Student: The target is the mobilization protein from Sphingobacterium, with this sequence: MTSDQLRTKAITINFTQEEYDELQKRKENSTCPNMALYLRKRLYSRKIVTTFRNRSQDDILEEISRSRRCLESARAQLAHALTESPERAYLLEITDRIDLEMRKQTSLVKKLLSLWLP

The starting minibinder is: MSLAERLIEVLERSLDEDDDKIEAELEEIARESDPRLAFVVRAFLRDLEFYRELRETVKGSKLEEIIDSLARKLRRRAELLVEALQ

Computed backbone of the complex, before any changes:
Amino acid sequence: MTSDQLRTKAITINFTQEEYDELQKRKENSTCPNMALYLRKRLYSRKIVTTFRNRSQDDILEEISRSRRCLESARAQLAHALTESPERAYLLEITDRIDLEMRKQTSLVKKLLSLWLP
Amino acid sequence: MSLAERLIEVLERSLDEDDDKIEAELEEIARESDPRLAFVVRAFLRDLEFYRELRETVKGSKLEEIIDSLARKLRRRAELLVEALQ
């Protein structure tokens, strides 16, 4: 008879709605794909990797990249506009966009630092 | 001097008039850093380069206000990094 590690024993645990909602939030913030795995790792003292890096970090990094591309485009647009002597309102619109993107990047970097250096 | 201490010192001087020296020091620090810190250092370096390029682009125009605004934002970013490293 070949022995393996089949899981054949079950335990039923009842939770209040609030307890279940909290447990679900904790599981979703982990690398565990299902509740059974999450609970087993908690019970046996295995570390559970927080998944904020995988989703929140990737979103932030993508937004920084998009903002960088917007900045380079705006600078090129401003350089071109200055050679054509356009209306001041148009030039100010471009500089306002540059200012907005720089503020956005500072906010995004702050979010990264809070994730990486709590 | 530790890598963090070097970075803090460079960041505190980052908008001084000697921009070329600062950029070289930041690149060296980024090369010695782990990937997460290197990314943040290189992001600051790219913004410093952008600031310098925009400053030259608008030189002699009436858009000097944007240059002062950018310098303040870069100083804020440097301060955030220094706070995070301490």

Tutor: Every structure and binding effect we discuss is computed, and none is measured.

Student: What does R36→A do to the binder?

Tutor: Predicted affinity decreases. R36, in the binder's third helix, lies against the target's W116. Alanine still reaches that tryptophan, so the contacts alone don't explain the drop, though a methyl group may cover less of the ring than a long arginine does.

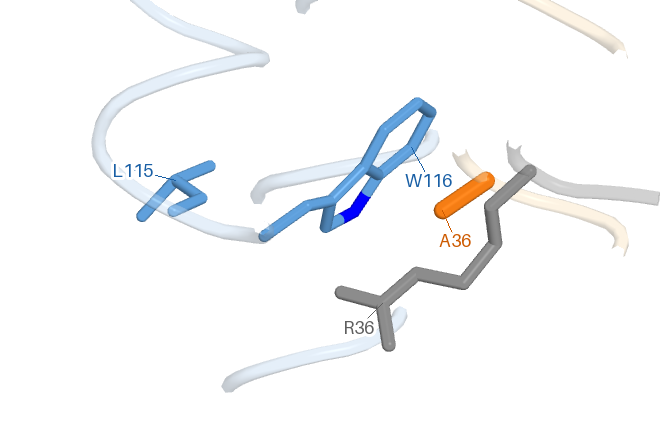
R36→A near the target's L115 and W116, with the old side chain gray, the new one orange and target residues blue. Each close-up shows one of several predicted models, with close polar atoms joined by dashes; some don't hold up in repeat predictions, and the text doesn't count them.

Student: And R36→D, with the charge reversed?

Tutor: It scores below the starting design. Aspartate keeps the W116 contact and adds a salt bridge to the target's R53 and a hydrogen bond to its Q57. Added polar contacts need not be a net gain: they may fail to repay the cost of shedding water, and this side chain is also short.

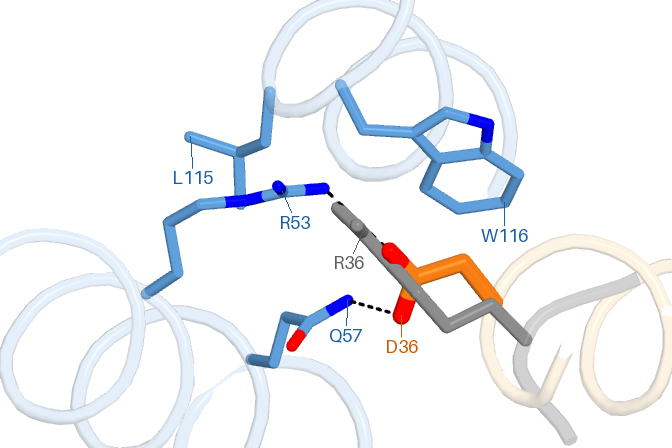
R36→D with the target's R53, Q57, L115 and W116.

Student: How about F39→Y/D47→E, both in the third helix?

Tutor: Predicted affinity decreases sharply, and the binder can't be placed reliably on the target. In the starting design, F39 nestles among the target's L61, I64, L112 and W116, while D47 pairs with its R68 and touches its M102. A hydroxyl may suit that greasy patch poorly, or the longer acid may misfit, but this mutant can't separate the two.

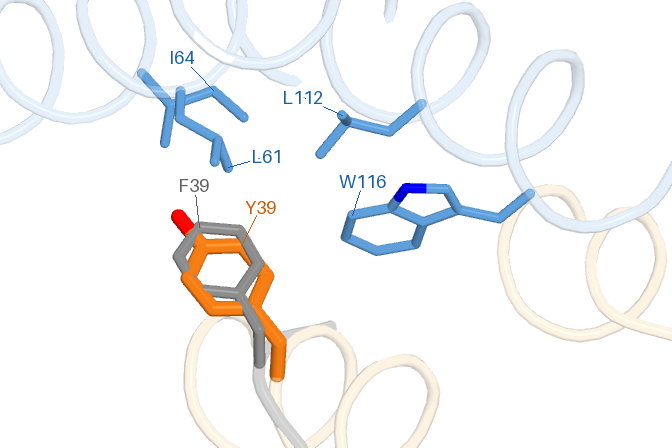
F39→Y laid onto the earlier design's pose, with the target's L61, I64, L112 and W116.

Student: What happens with E9→D/T57→I?

Tutor: This mutant scores above the starting design and becomes the current lead. Position 9, in the first helix, has no lasting contact with the target either way. In the third helix, T57 meets the target's A79, and isoleucine reaches both A79 and R75. The binder's E53 also settles against R75 and no longer sits close to the like-charged target residue E72. Extra nonpolar contact is a plausible cause, although neither substitution is tested alone. Both carry forward.

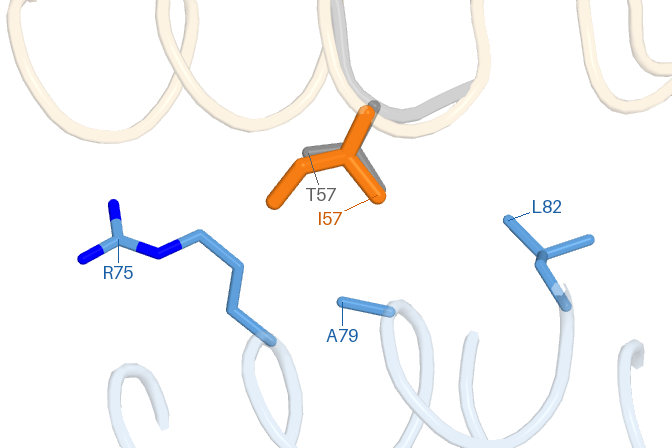
T57→I with the target's R75, A79 and L82.

Student: What about R46→F/L70→M on that background?

Tutor: Predicted affinity decreases relative to the current lead. R46, in the third helix, only grazes the target's R68, whereas phenylalanine rests against R68 and E72. In the fourth helix, L70 contacts the target's I98 and M102, and methionine trades M102 for D99. The binder also loses D47's salt bridge to R68, L74's contact with M102 and R77's with V109. Those losses may outweigh what the new ring adds.

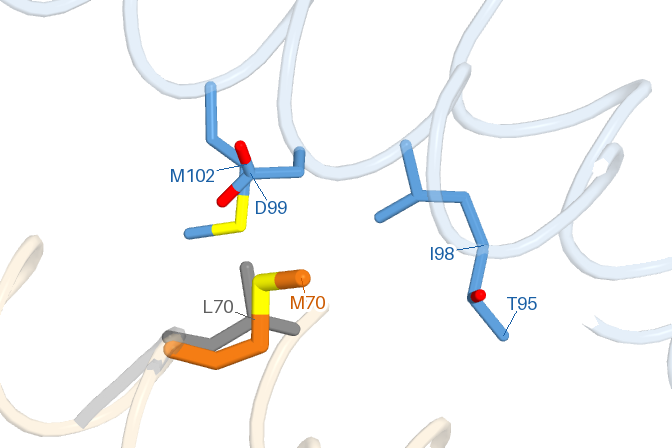
L70→M with the target's T95, I98, D99 and M102.

Student: How does R77→D fare?

Tutor: It scores far below the current lead. From the fourth helix, R77 stretches along the target's Q105, T106 and V109 and hydrogen-bonds to T106. Aspartate keeps only the T106 interactions. Farther away, the binder's S69 loses its hydrogen bond to the target's D99, and L63 and L70 lose nonpolar contacts. Arginine's reach probably matters, though the charge changes too.

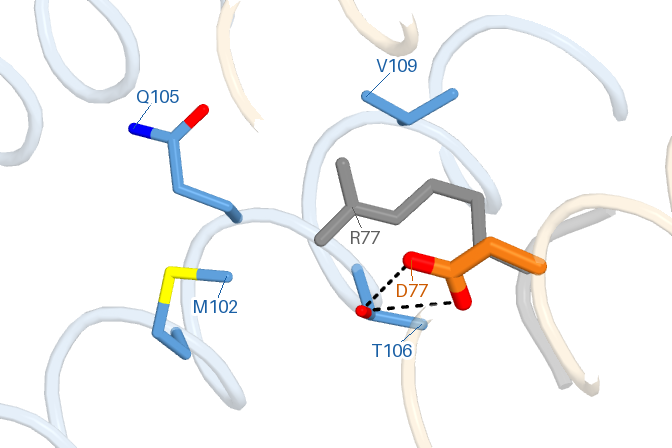
R77→D with the target's M102, Q105, T106 and V109.

Student: And F39→E/L81→K?

Tutor: There is a large decrease in predicted affinity, with no dependable binding arrangement. F39 normally fills the patch around the target's L61 and I64, and L81, in the fourth helix, meets the target's L113. Both substitutions put a charge where a nonpolar side chain meets nonpolar partners, so either could be costly.

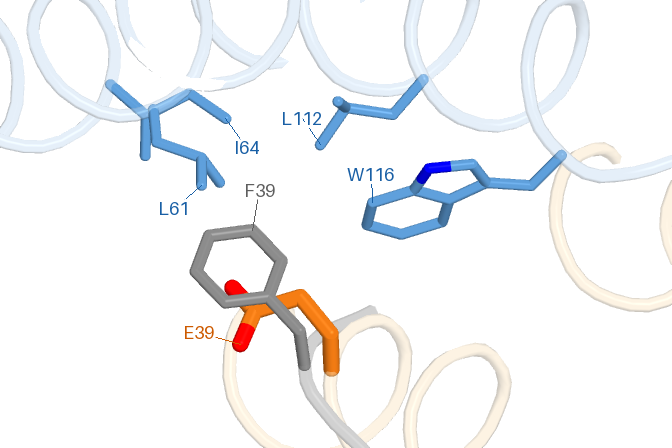
F39→E laid onto the earlier design's pose, with the target's L61, I64, L112 and W116.

Student: What does R36→L/F39→R give?

Tutor: A mutant that scores far below the current lead. Leucine at 36 still touches the target's W116, but arginine at 39 retains only L61 from the phenylalanine's patch. The binder's V40 loses the target's L113, and the bond from S69 to D99 goes too. I suspect the missing ring, although smaller replacements for R36 are unfavorable on their own.

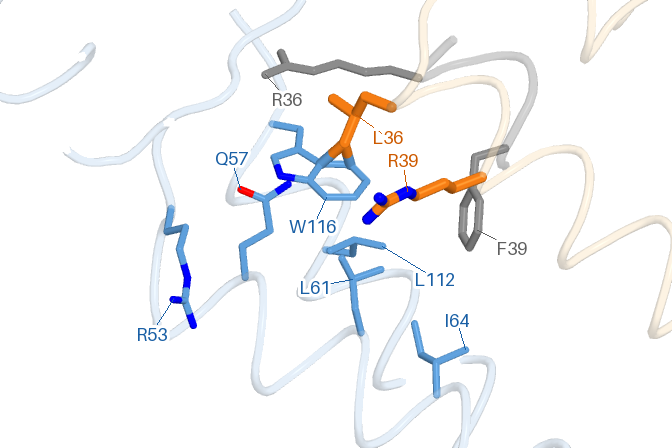
R36→L/F39→R with the target's R53, Q57, L61, I64, L112 and W116.

Student: How about R36→V/E53→A?

Tutor: Predicted affinity decreases steeply. Valine keeps the contact with the target's W116, but the binder's V40 loses it. E53, in the third helix, lies along the target's R75 and forms a salt bridge with it, while alanine hardly reaches it. S69 again loses its hydrogen bond. The missing charge pair and the shorter side chain at 36 may both contribute.

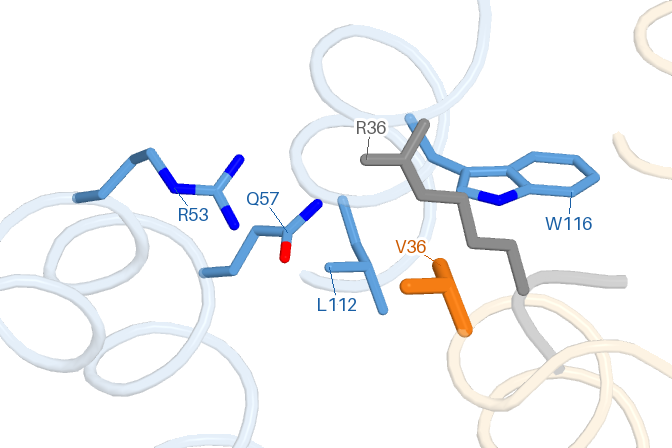
R36→V with the target's R53, Q57, L112 and W116.

Student: What is the effect of K73→T?

Tutor: It scores below the current lead. K73, in the fourth helix, rests against the target's M102 and R103 and forms a salt bridge with its D99. Threonine keeps the first two contacts but cannot supply the charge pair. That is the likeliest explanation, although the binder's V40, E53 and L63 also lose contacts.

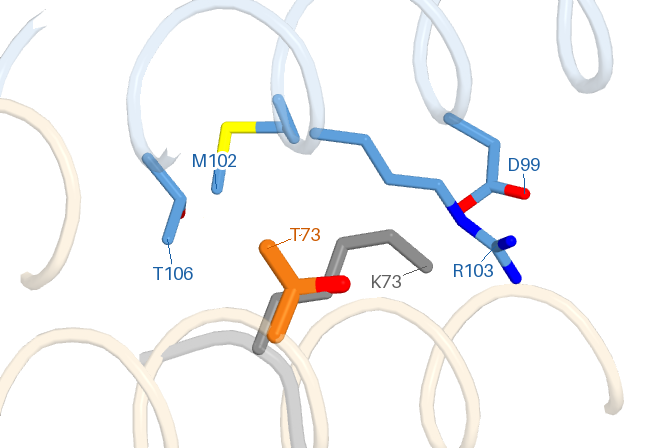
K73→T with the target's D99, M102, R103 and T106.

Student: And F50→L/L70→F, which swaps a ring and a leucine?

Tutor: Predicted affinity decreases greatly. F50, in the third helix, spans the target's L71, R75 and I98, and leucine falls short of I98. Phenylalanine at 70 keeps I98 and M102, yet the binder's D47 loses M102, L63 loses L78, and R77 rests less closely on T106. The inference is that shape matters here, beyond total nonpolar bulk.

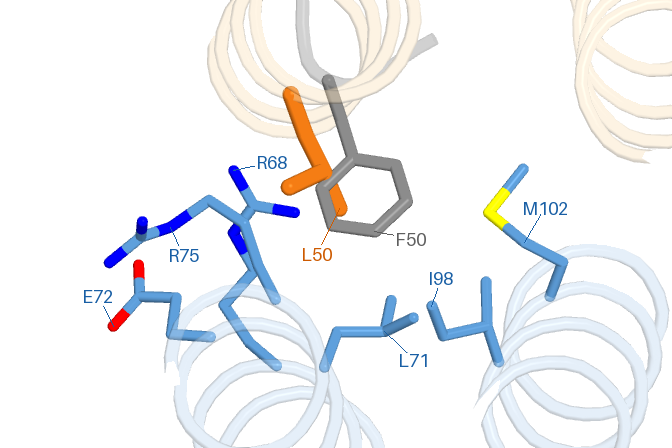
F50→L with the target's R68, L71, E72, R75, I98 and M102.

Student: What about K62→G, in the loop between the third and fourth helices?

Tutor: Predicted affinity increases, and this mutant becomes the current lead. K62 only brushes the target's R88, while glycine makes a backbone hydrogen bond to it. Glycine may let the loop adopt a shape suited to that bond, and it removes a positive charge near the arginine. The gain comes despite the binder's L63 losing contact with the target's L78. G62 carries forward with D9 and I57.

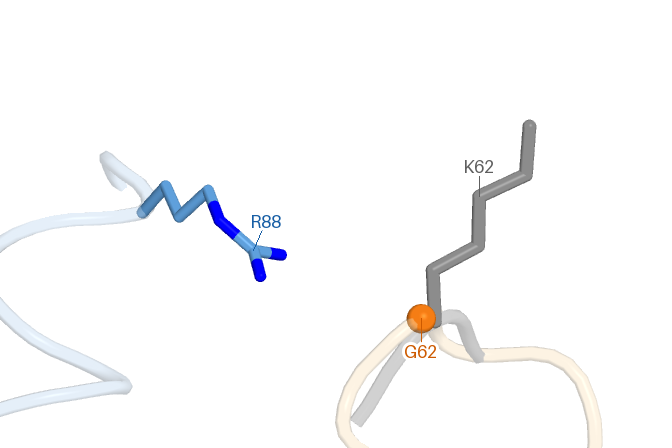
K62→G with the target's R88.

Student: How does I66→Y compare?

Tutor: It scores below the current lead. I66, early in the fourth helix, contacts the target's T95, I98 and D99. Tyrosine keeps T95 and I98 and hydrogen-bonds to the T95 backbone. The binder's V58 and R77 find new contacts, but S69 loses its bond to the target's D99, K73 loses M102, and R77 loses V109. The larger ring may shift how this helix sits.

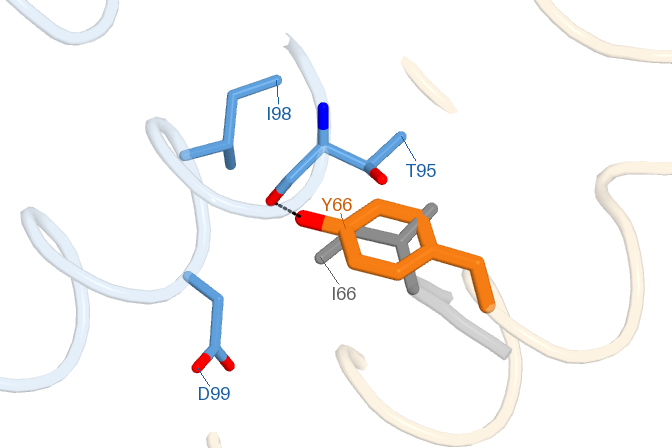
I66→Y with the target's T95, I98 and D99.

Student: What happens with F39→L/E53→F?

Tutor: The decrease in predicted affinity is large. In the current lead, F39 touches the target's L61, I64 and L112, but leucine reaches only L61. Phenylalanine at 53 lies against the target's R75 without the salt bridge. The binder's I57 also loses R75, and its R46 comes close to the like-charged R68. Nonpolar character alone seems not to preserve these interactions, though the blame can't be divided.

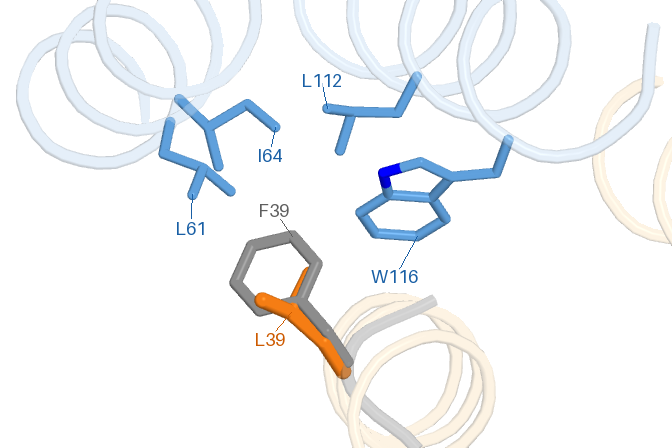
F39→L with the target's L61, I64, L112 and W116.

Student: And the neighboring pair E53→L/L54→F?

Tutor: That mutant scores far below the current lead. Leucine at 53 has no stable target contact, so the salt bridge to R75 is gone. L54 touches the target's R75 and I98, whereas phenylalanine meets L78 instead. Both positions give up R75, which plausibly loosens the middle of the interface.

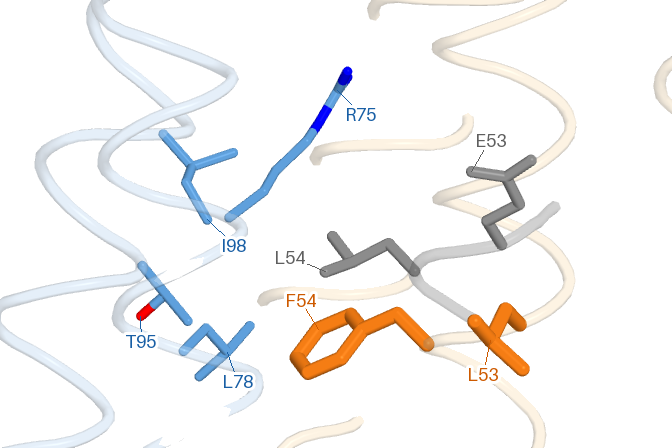
E53→L/L54→F with the target's R75, L78, T95 and I98.

Student: What does E53→Q/L81→P do?

Tutor: Predicted affinity decreases, and the binder is modelled in a different position on the target. Neither new residue holds a steady contact, whereas E53 pairs with the target's R75 and L81 meets its L113. Glutamine lacks the charge, and proline tends to disrupt helices. With the whole binder moved, neither can be singled out.

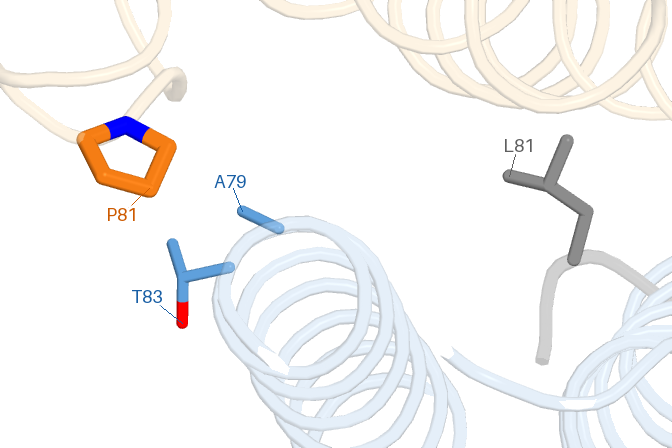
L81→P, with the old binder laid onto the new pose and the target's A79 and T83 shown.

Student: Which design is best overall?

Tutor: The one carrying E9→D/T57→I/K62→G. It scores far above the starting design, and its interface is predicted with confidence. Its sequence is: MSLAERLIDVLERSLDEDDDKIEAELEEIARESDPRLAFVVRAFLRDLEFYRELREIVKGSGLEEIIDSLARKLRRRAELLVEALQ

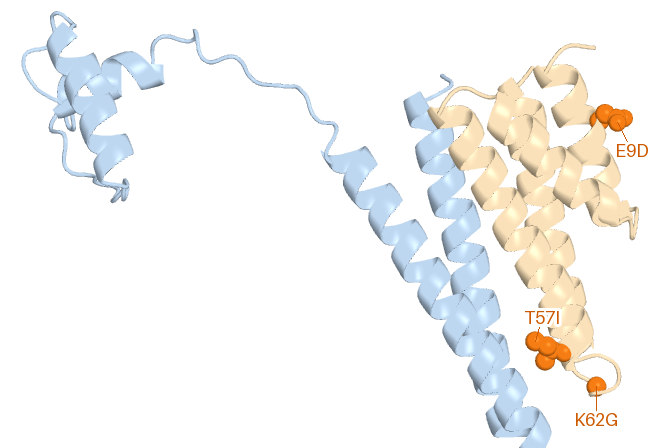
The whole final complex, with the target pale blue, the binder pale orange and the side chains that differ from the start as orange spheres.

Student: So what does this target want from a binder?

Tutor: The predictions favor well-fitted nonpolar side chains along the binder's third and fourth helices. F39 covers the target's L61, I64 and L112, and F50 spans its L71, R75 and I98. The binder's L54, I66 and L70 gather around I98, I57 meets R75 and A79, and L81 meets L113.

Around these, they favor acids at binder positions 47 and 53 facing the target's R68 and R75, and lysine at 73 facing its D99. Arginine is preferred at 36, beside the target's W116, and at 77, along its Q105, T106 and V109. Glycine suits loop position 62, where the backbone can bond to the target's R88.

They disfavor shortening those arginines, giving up the salt bridges, putting charges on nonpolar patches, and adding rings at 54, 66 or 70. The evidence for positions 39, 46, 47, 50, 53, 54, 57, 70 and 81 comes only from paired substitutions, so it is less certain. A new contact is best judged alongside what the rest of the interface loses.